Nanobody recognition of an SCP2 domain

A tryptophan on a β-strand was the landmark of the binding site on this target, an SCP2 domain-containing protein from Euteleostomi. Around it lay strands, loops and a helical surface rich in charged side chains. The binder was a nanobody, numbered here sequentially along its chain and not by an antibody scheme. All structures and outcomes came from computation, and none was measured at the bench.

Target sequence: MRRSAAGHRRSDSLGAGRDDAVRSQTGGLQSDLVFAEIGRRIRDAGQELVKKVNAVFGWEISRDGRTVREWTMDLKTGGGSLRSGASKADVIFTVSDEDFMEVVKGKLNPQKAFFSGKLKVRGNIMLSQKLEAVLKDYAKL

Starting nanobody: EVQLVESGGGLVQAGGSLRLSCVASGIILEGGVNAWYRQPPGNERDWVATIVFEATAYADSVKGRFTVSRDNAKNTLYLQMNSLEPEDTATYYCWDSAENIWGQGTLVTVSS

This is the structural model for those sequences.
């Protein structure tokens, strides 16, 4: 069931609950791997990202209308960091897992997502202009 | 304060197995993105595997042979390495995104 990672014996064929071995292959949200890639970019080029963004981004990822993941992406201090959970942030983006993946893949324009209510923004909305810097080049996930 | 310590490296014959451990102190691994990297002799540090919550991802060169896992009660990240090949010879490092830190590394040498 896993796509490009076919070497893993993982599939999600049951549809509910994700506590078995199938879940550990593909478990979690699609966006989890994108945040993992962003974390690696922070490792590799965090000081450059901090200089460009100079802000703390909060993320609320939803599924079925409920927030199921929270991320705090600190691109303001030190070499940057990424941790799960809510913390004080300069801007908070709320988006479903599916719509987040569409934005990352370039299939959903962030501005259009905002105006249609698929992407909600709280706090310093001017920081939305920096989303491209944060989300760049993750389409192949 | 915050520290990641790898262990479990050593000399192993091709086809063999090893399990690496990374024990964290000063941070909770479950709340971050955790990864294994490796640096072959004379080469750059390459990504090996990532675990975030229940999701995992692997470099193509190790898919089907390596398994990353995390024991949250022990605050420990693992890398189970099976069917080892000489090309797997490297110093292996664990990494955590919440503090953006590395461990000191553990050397794995795979002999033919």
């Amino acid at each position: 069931m896993r796509r490009s990672a076919a070497g893993h014996r993982r599939s999600d064929s049951l549809g509910a609950g994700r506590d078995d071995a199938v879940r550990s292959q593909t478990g979690g949200l699609q966006s989890d791997l994108v945040f993992a890639e962003i974390g690696r970019r922070i490792r590799d080029a965090g000081q450059e990202l901090v200089k460009k963004v100079n802000a703390v981004f909060g993320w609320e990822i939803s599924r079925d209308g409920r927030t199921v993941r929270e991320w705090t992406m600190d691109l303001k201090t030190g070499g940057g960091s990424l941790r799960s959970g809510a913390s004080k942030a300069d801007v908070i983006f709320t988006v479903s897992d599916e719509d987040f993946m569409e934005v990352v893949k370039g299939k959903l324009n962030p501005q259009k997502a905002f105006f249609s209510g698929k992407l909600k923004v709280r706090g310093n909305i001017m920081l939305s202009q920096k989303l491209e810097a944060v989300l760049k080049d993750y389409a192949k996930l | 304060e915050v520290q990641l310590v790898e262990s479990g490296g050593g000399l192993v014959q091709a086809g063999g197995s090893l399990r690496l451990s990374c024990v964290a102190s000063g941070i909770i691994l479950e709340g971050g993105v955790n990864a294994w990297y490796r640096q072959p002799p004379g080469n750059e540090r390459d990504w090996v595997a990532t675990i975030v919550f229940e999701a995992t991802a692997y470099a193509d060169s190790v898919k089907g042979r390596f398994t990353v896992s995390r024991d949250n009660a022990k605050n420990t990240l693992y890398l189970q390495m099976n069917s080892l090949e000489p090309e797997d010879t490297a110093t292996y490092y664990c990494w955590d995104s919440a503090e953006n830190i590395w461990g000191q590394g553990t050397l794995v040498t795979v002999s033919s």

At the outset, the nanobody's Val33, Val52 and Phe53 gathered around the target's Trp71. Its Tyr37, Trp47, Trp95 and Trp102 lay against the helical surface bearing Arg40 and Arg43, while CDR3 paired with the target's strand at Leu82. In each round, a script made replacements in the incumbent, the best design so far, and the variant was compared with it.

The first round put threonine in place of Ala55 and leucine in place of Ala57, both in CDR2. Ala55 had rested on the target's Leu33, which Ala57 only grazed. The pair ranked better and became the incumbent. In a shifted pose, both new side chains packed on Leu33, although the nanobody's Tyr37 left the target's Arg40. Fuller burial of a hydrophobic residue probably helped, but neither replacement could be credited alone.

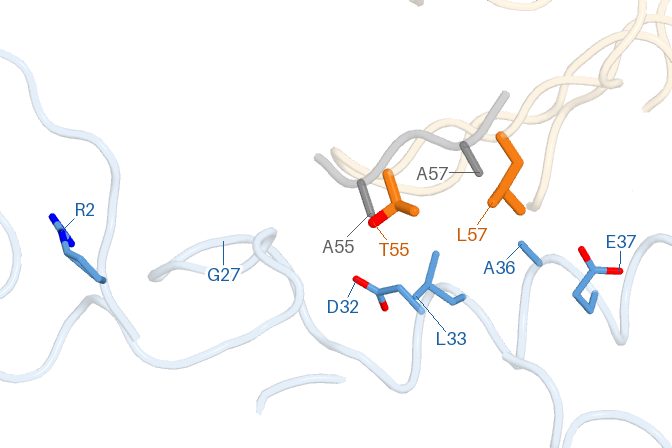
Threonine in place of Ala55 and leucine in place of Ala57 near the target's Leu33, with old side chains gray, new ones orange and target residues blue. Each close-up shows one of several predicted models, with close polar atoms joined by dashes; the text counts only contacts that most of the models share.

Next came lysine in place of Leu57, one of the residues covering the target's Leu33. Predicted binding was reduced. The lysine formed a salt bridge with the target's Glu37 but came close to the like-charged Arg40, and the nanobody's Asn100 lost its hydrogen bond to Gly79. An ion pair with a repulsive neighbor was apparently poor compensation for hydrophobic packing.

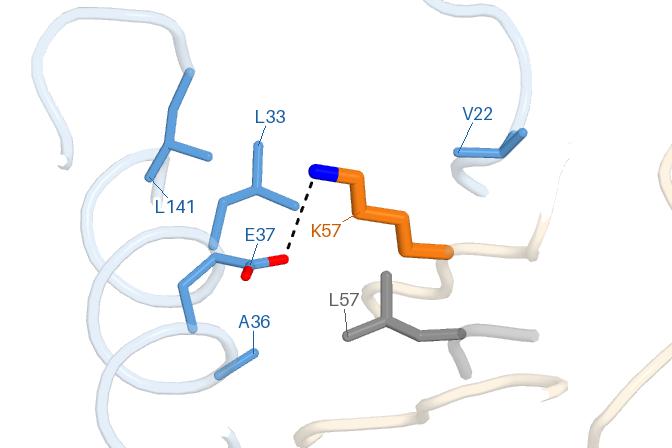
Lysine in place of Leu57, with the target's Leu33, Ala36 and Glu37.

The third round combined tryptophan in place of Gly31, histidine in place of Glu54 and tryptophan in place of Asn100. Gly31 had hydrogen-bonded through its backbone to the target's Ser84, Glu54 had touched Gly27 and formed a salt bridge with Arg69, and Asn100 had bonded to the backbone of Gly79 and Gly80. The variant ranked far worse. No reliable binding geometry emerged. Bulky rings may have crowded these close polar contacts, though the blame could not be divided.

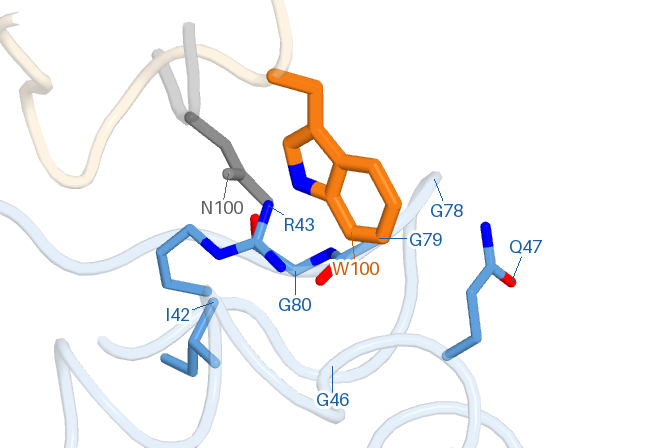
Tryptophan in place of Asn100, laid onto the earlier pose near the target's Arg43, Gly79 and Gly80.

Tyrosine was then tried in place of Phe53, whose ring lay against the target's Arg69, Trp71 and Ser84. It ranked worse. The tyrosine kept Arg69 and Trp71 but lost Ser84, suggesting that the added hydroxyl disturbed the seating of the ring without finding a partner.

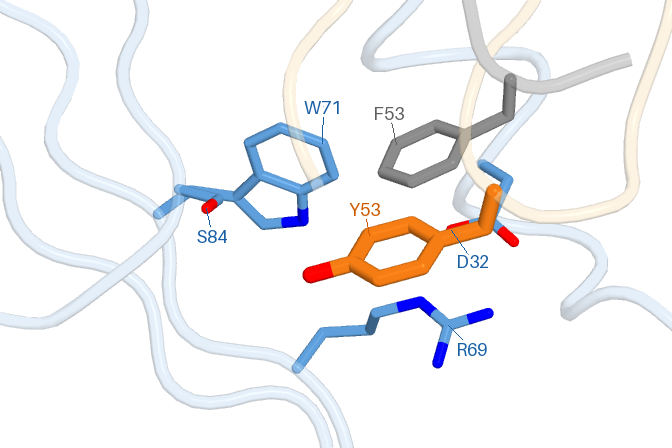
Tyrosine in place of Phe53, with the target's Arg69, Trp71 and Ser84.

The fifth round put isoleucine in place of the same Phe53 and threonine in place of Ser97. The serine had packed on the target's Leu82 and bonded to its backbone through both main chain and hydroxyl. Predicted binding was greatly reduced, and the complex could not be modelled with confidence. Loss of the flat ring, an extra methyl group at the strand pairing, or both might have been responsible.

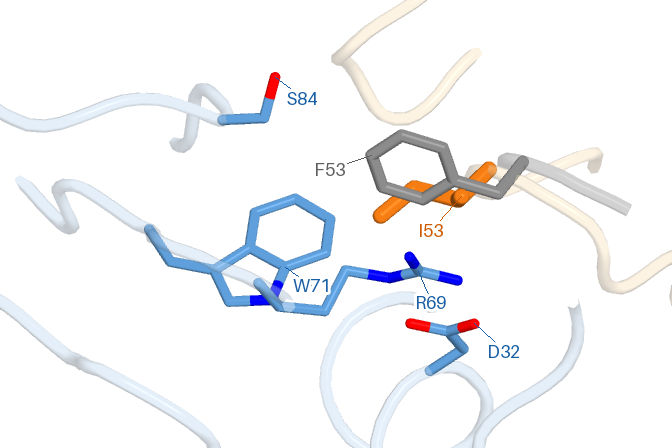
Isoleucine in place of Phe53, laid onto the earlier pose beside the target's Arg69 and Trp71.

Serine in place of Asn100 shortened the CDR3 side chain that bonded to the target's Gly79 and Gly80. This design ranked worse. Ser100 merely brushed Gly80, and the pose shifted. The nanobody's Ile28 gained a hydrogen bond to the target's Arg83, but Ala98 lost its own and Glu99 lost its salt bridge there. Serine seemed too short to stand in for the amide.

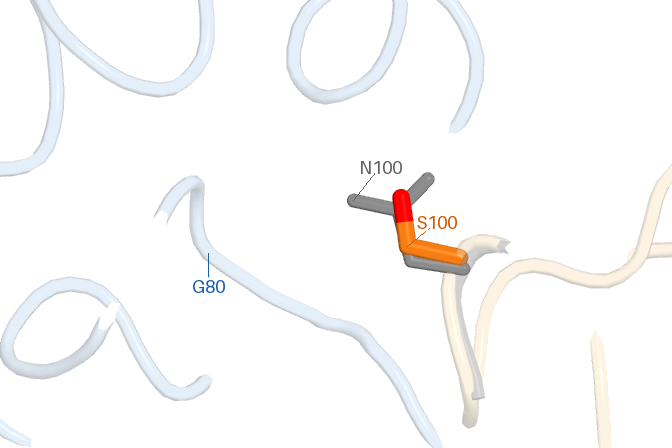
Serine in place of Asn100 near the target's Gly80, with the old binder laid onto the new pose.

The seventh round brought phenylalanine in place of Val52, glutamine in place of Glu54 and valine in place of Ser97. The old residues had engaged, respectively, the target's Asp32 and Trp71, its Gly27 and Arg69, and its Leu82. Predicted binding was reduced. The nanobody adopted a different pose, with Phe52 on the target's Gln111, Val97 on Phe115 and Ile125, and Gln54 without a steady partner. Together, the replacements evidently no longer suited the original site.

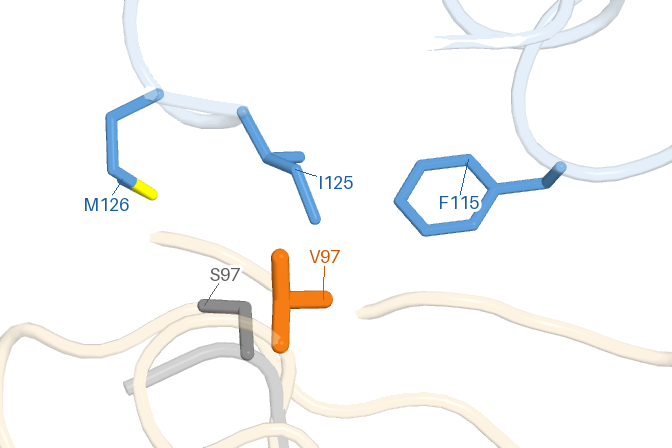
Valine in place of Ser97 near the target's Phe115 and Ile125, with the old binder laid onto the new pose.

Tyrosine in place of Glu30, asparagine in place of Gly32 and leucine in place of Phe53 followed. Glu30 and Gly32, in CDR1, had only skimmed the target's Ser84 and Leu82, whereas Phe53 had packed on Arg69, Trp71 and Ser84. The combination ranked worse. Tyr30 found no lasting contact, and Asn32 bonded to the backbone of Ser84 while Gly31 lost its main-chain pairing there. Leu53 retained only Arg69, so lost contact with Trp71 was a plausible, though not isolated, cause.

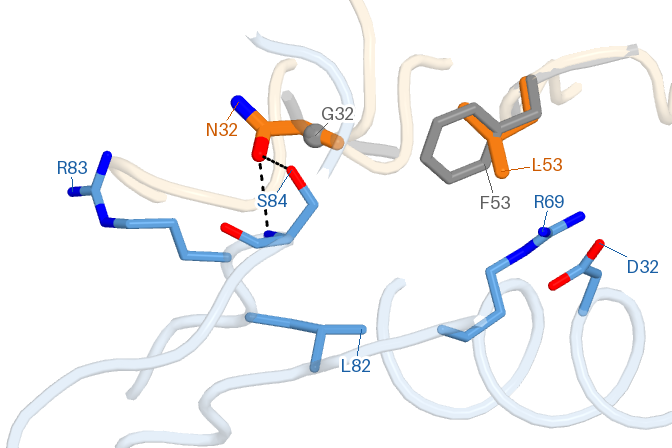
Leucine in place of Phe53 and asparagine in place of Gly32 near the target's Arg69 and Ser84, with the old binder laid onto the new pose.

The ninth round put glycine in place of Leu57, removing a side chain that covered the target's Leu33. The result ranked far worse, with no dependable pose. Glycine offered nothing to pack with and may also have loosened this stretch of CDR2.

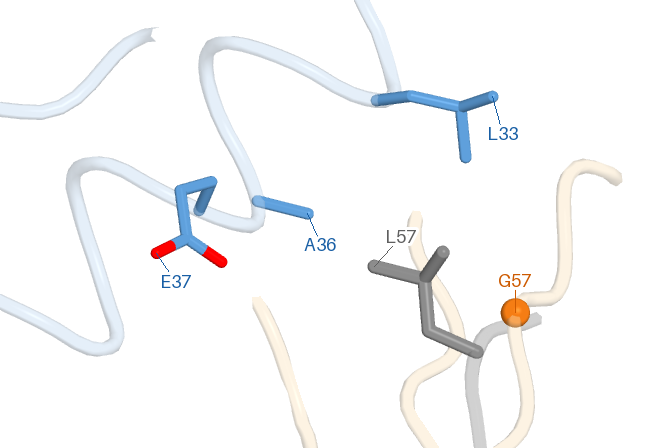
Glycine in place of Leu57, with the target's Leu33, Ala36 and Glu37.

Glycine was also tried in place of Ala98, which paired with the backbone of the target's Leu82 and both touched and hydrogen-bonded to Arg83. Predicted binding was improved, making this the incumbent. Gly98 kept the strand pairing but gave up Arg83, which gained a bond from the backbone of the nanobody's Ile28. That exchange did not clearly explain the benefit.

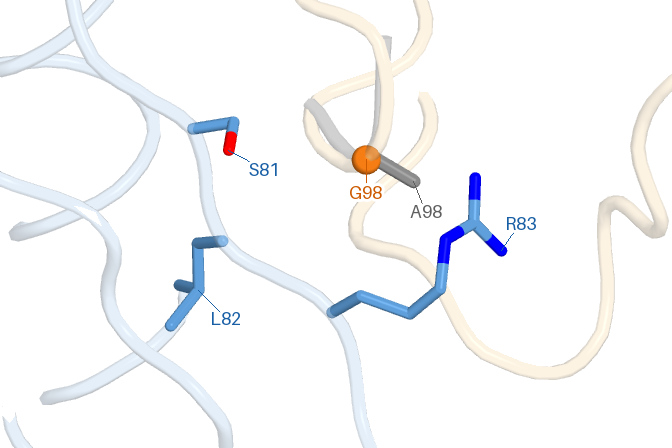
Glycine in place of Ala98, with the target's Ser81, Leu82 and Arg83.

The eleventh round combined asparagine in place of Gly32, valine in place of Thr55 and serine in place of Gly98. Gly32 had lightly touched the target's Leu82 and Arg83, Thr55 had packed on Leu33, and Gly98 had paired with Leu82. The variant ranked better and took over as the incumbent. In a shifted pose, Asn32 bonded to the backbone of Ser84, Val55 packed on Asp32 as well as Leu33, and Ser98 kept Leu82 while recovering Arg83. The nanobody's Ile28 and Gly31 lost their hydrogen bonds. Trading threonine's hydroxyl for a methyl plausibly suited Leu33, but its share of the gain was unknown.

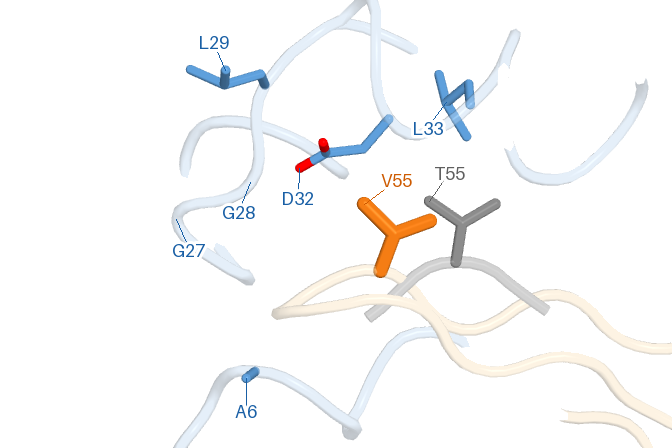
Valine in place of Thr55, with the target's Leu29, Asp32 and Leu33.

Alanine in place of both Val55 and Leu57 then returned these positions to their starting residues. Both had packed on the target's Leu33, and Val55 on Asp32 too. Predicted binding was sharply reduced. The pose shifted, Ala55 kept only Leu33, and Ala57 had no steady contact. As in the first round, this patch appeared to favor larger side chains.

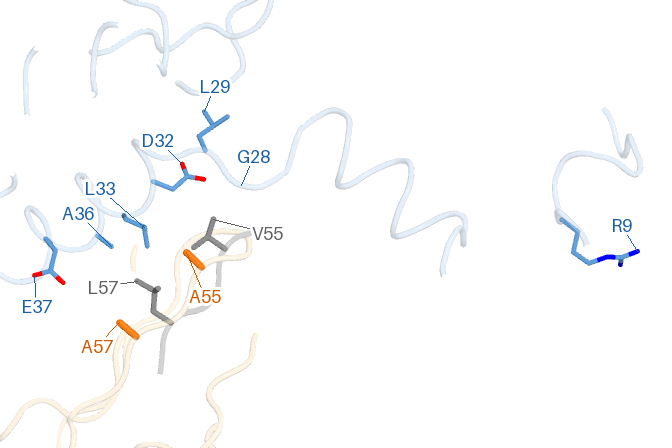
Alanine in place of Val55 and Leu57, with the target's Asp32, Leu33 and Ala36.

Glycine in place of Asn32 removed the amide that bonded to the backbone of the target's Ser84. Predicted binding was essentially unchanged, and the incumbent kept its asparagine. Gly32 only grazed Leu82 and Arg83, but as the pose shifted, the nanobody's Ile28 and Glu30 bonded to Arg83 and Gly31 paired with Ser84 again. Its Val33 and Val52 lost contact with Trp71 and Asp32, respectively. The two arrangements seemed equivalent, suggesting that the eleventh round's gain came from Val55, Ser98 or both.

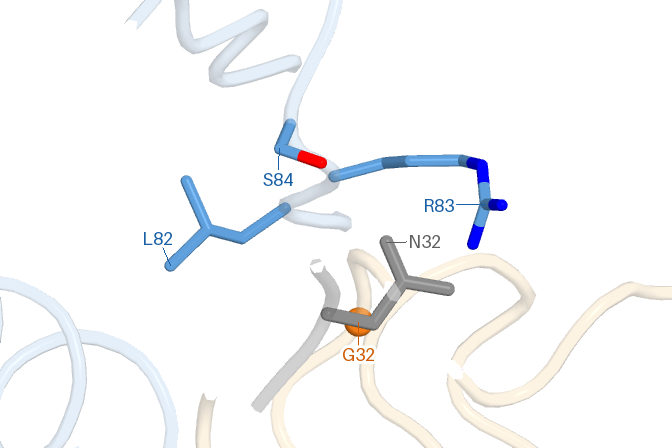
Glycine in place of Asn32, with the target's Leu82, Arg83 and Ser84.

The fourteenth round put aspartate in place of Thr56, a CDR2 residue with no steady target contact. It ranked better and was carried forward. Asp56 had no steady partner either, and the nanobody's Val52 lost its packing on the target's Asp32, so the contacts left the gain unexplained. Longer-range attraction to the target's arginines was one possibility.

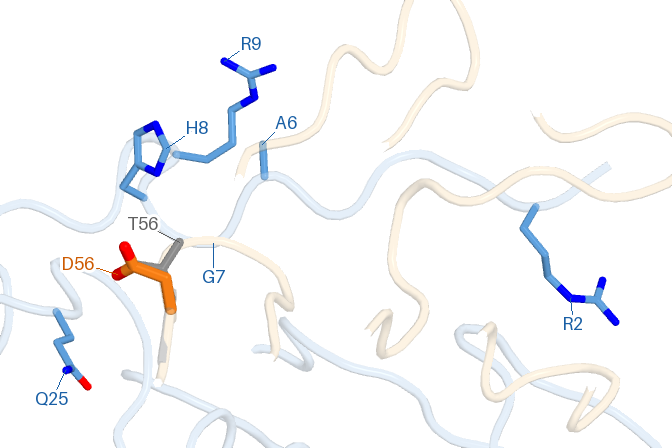
Aspartate in place of Thr56, with the target's Arg2, His8 and Arg9.

Serine in place of Gly31 was next paired with asparagine in place of Leu57. By then Gly31 only brushed the target's Trp71 and Ser84, and Leu57 lay lightly against Leu33, Ala36 and Glu37. The design ranked far worse, and no trustworthy pose was found. A polar residue at 57 may have been unwelcome, as lysine had been, but crowding at 31 could not be excluded.

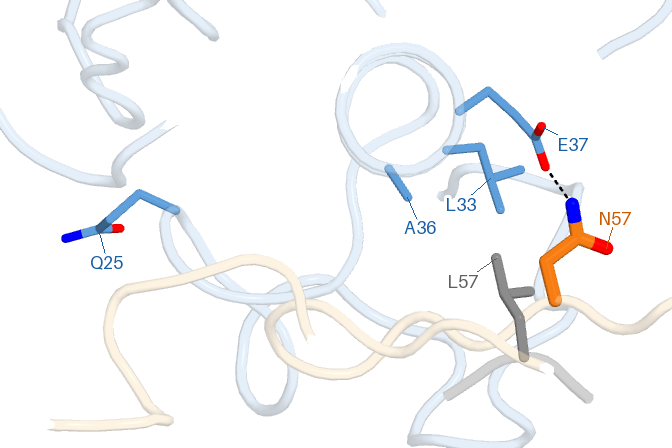
Asparagine in place of Leu57, with the target's Leu33, Ala36 and Glu37.

Isoleucine in place of Asn100 again altered the residue bonded to the target's Gly79 and Gly80. Predicted binding was greatly reduced. The pose shifted, leaving Ile100 in only glancing contact with Arg43 and Gly80. A hydrocarbon side chain could not hydrogen-bond to the loop's backbone, which probably accounted for the loss.

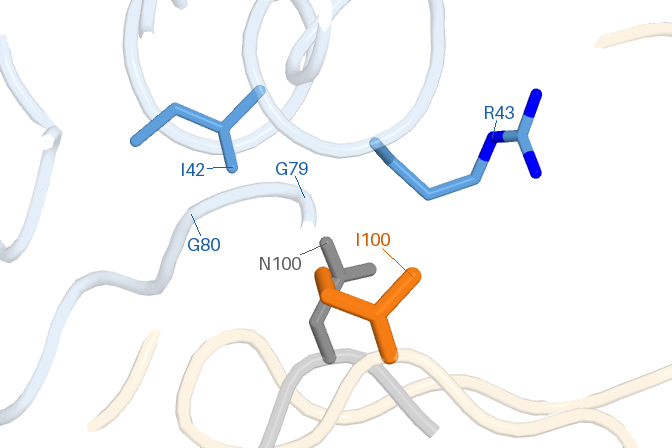
Isoleucine in place of Asn100, with the target's Arg43, Gly79 and Gly80.

The best design was therefore that of the fourteenth round, carrying Asn32, Val55, Asp56, Leu57 and Ser98. It ranked far better than the start, and its interface was predicted with confidence.

Final nanobody: EVQLVESGGGLVQAGGSLRLSCVASGIILEGNVNAWYRQPPGNERDWVATIVFEVDLYADSVKGRFTVSRDNAKNTLYLQMNSLEPEDTATYYCWDSSENIWGQGTLVTVSS

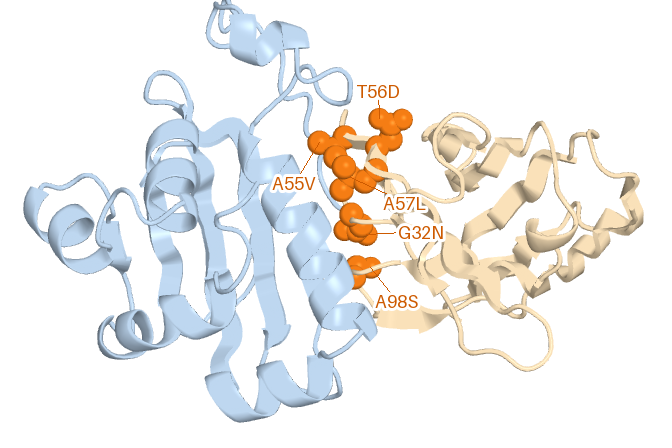
The final complex, with the target pale blue, the binder pale orange and side chains that differ from the start as orange spheres.

The predictions favored sizeable nonpolar side chains at binder positions 55 and 57, beside the target's Leu33, and phenylalanine at 53, flanked by Val33 and Val52, against its Trp71. In CDR3 they favored Ser97 and a small residue at 98 to pair with the target's Leu82, and asparagine at 100 for the backbone of Gly79 and Gly80. The binder's Glu99 salt bridge to Arg83 and its aromatic cover over Arg40 and Arg43 also carried the modelled interface, though neither was varied. Aspartate was preferred to threonine at 56, and position 32 accepted glycine or asparagine. The predictions counted against glycine or lysine at 57, tyrosine at 53, and serine or isoleucine at 100. Larger residues at 31 and β-branched ones at 97 also fared poorly, although they were tried only alongside other replacements.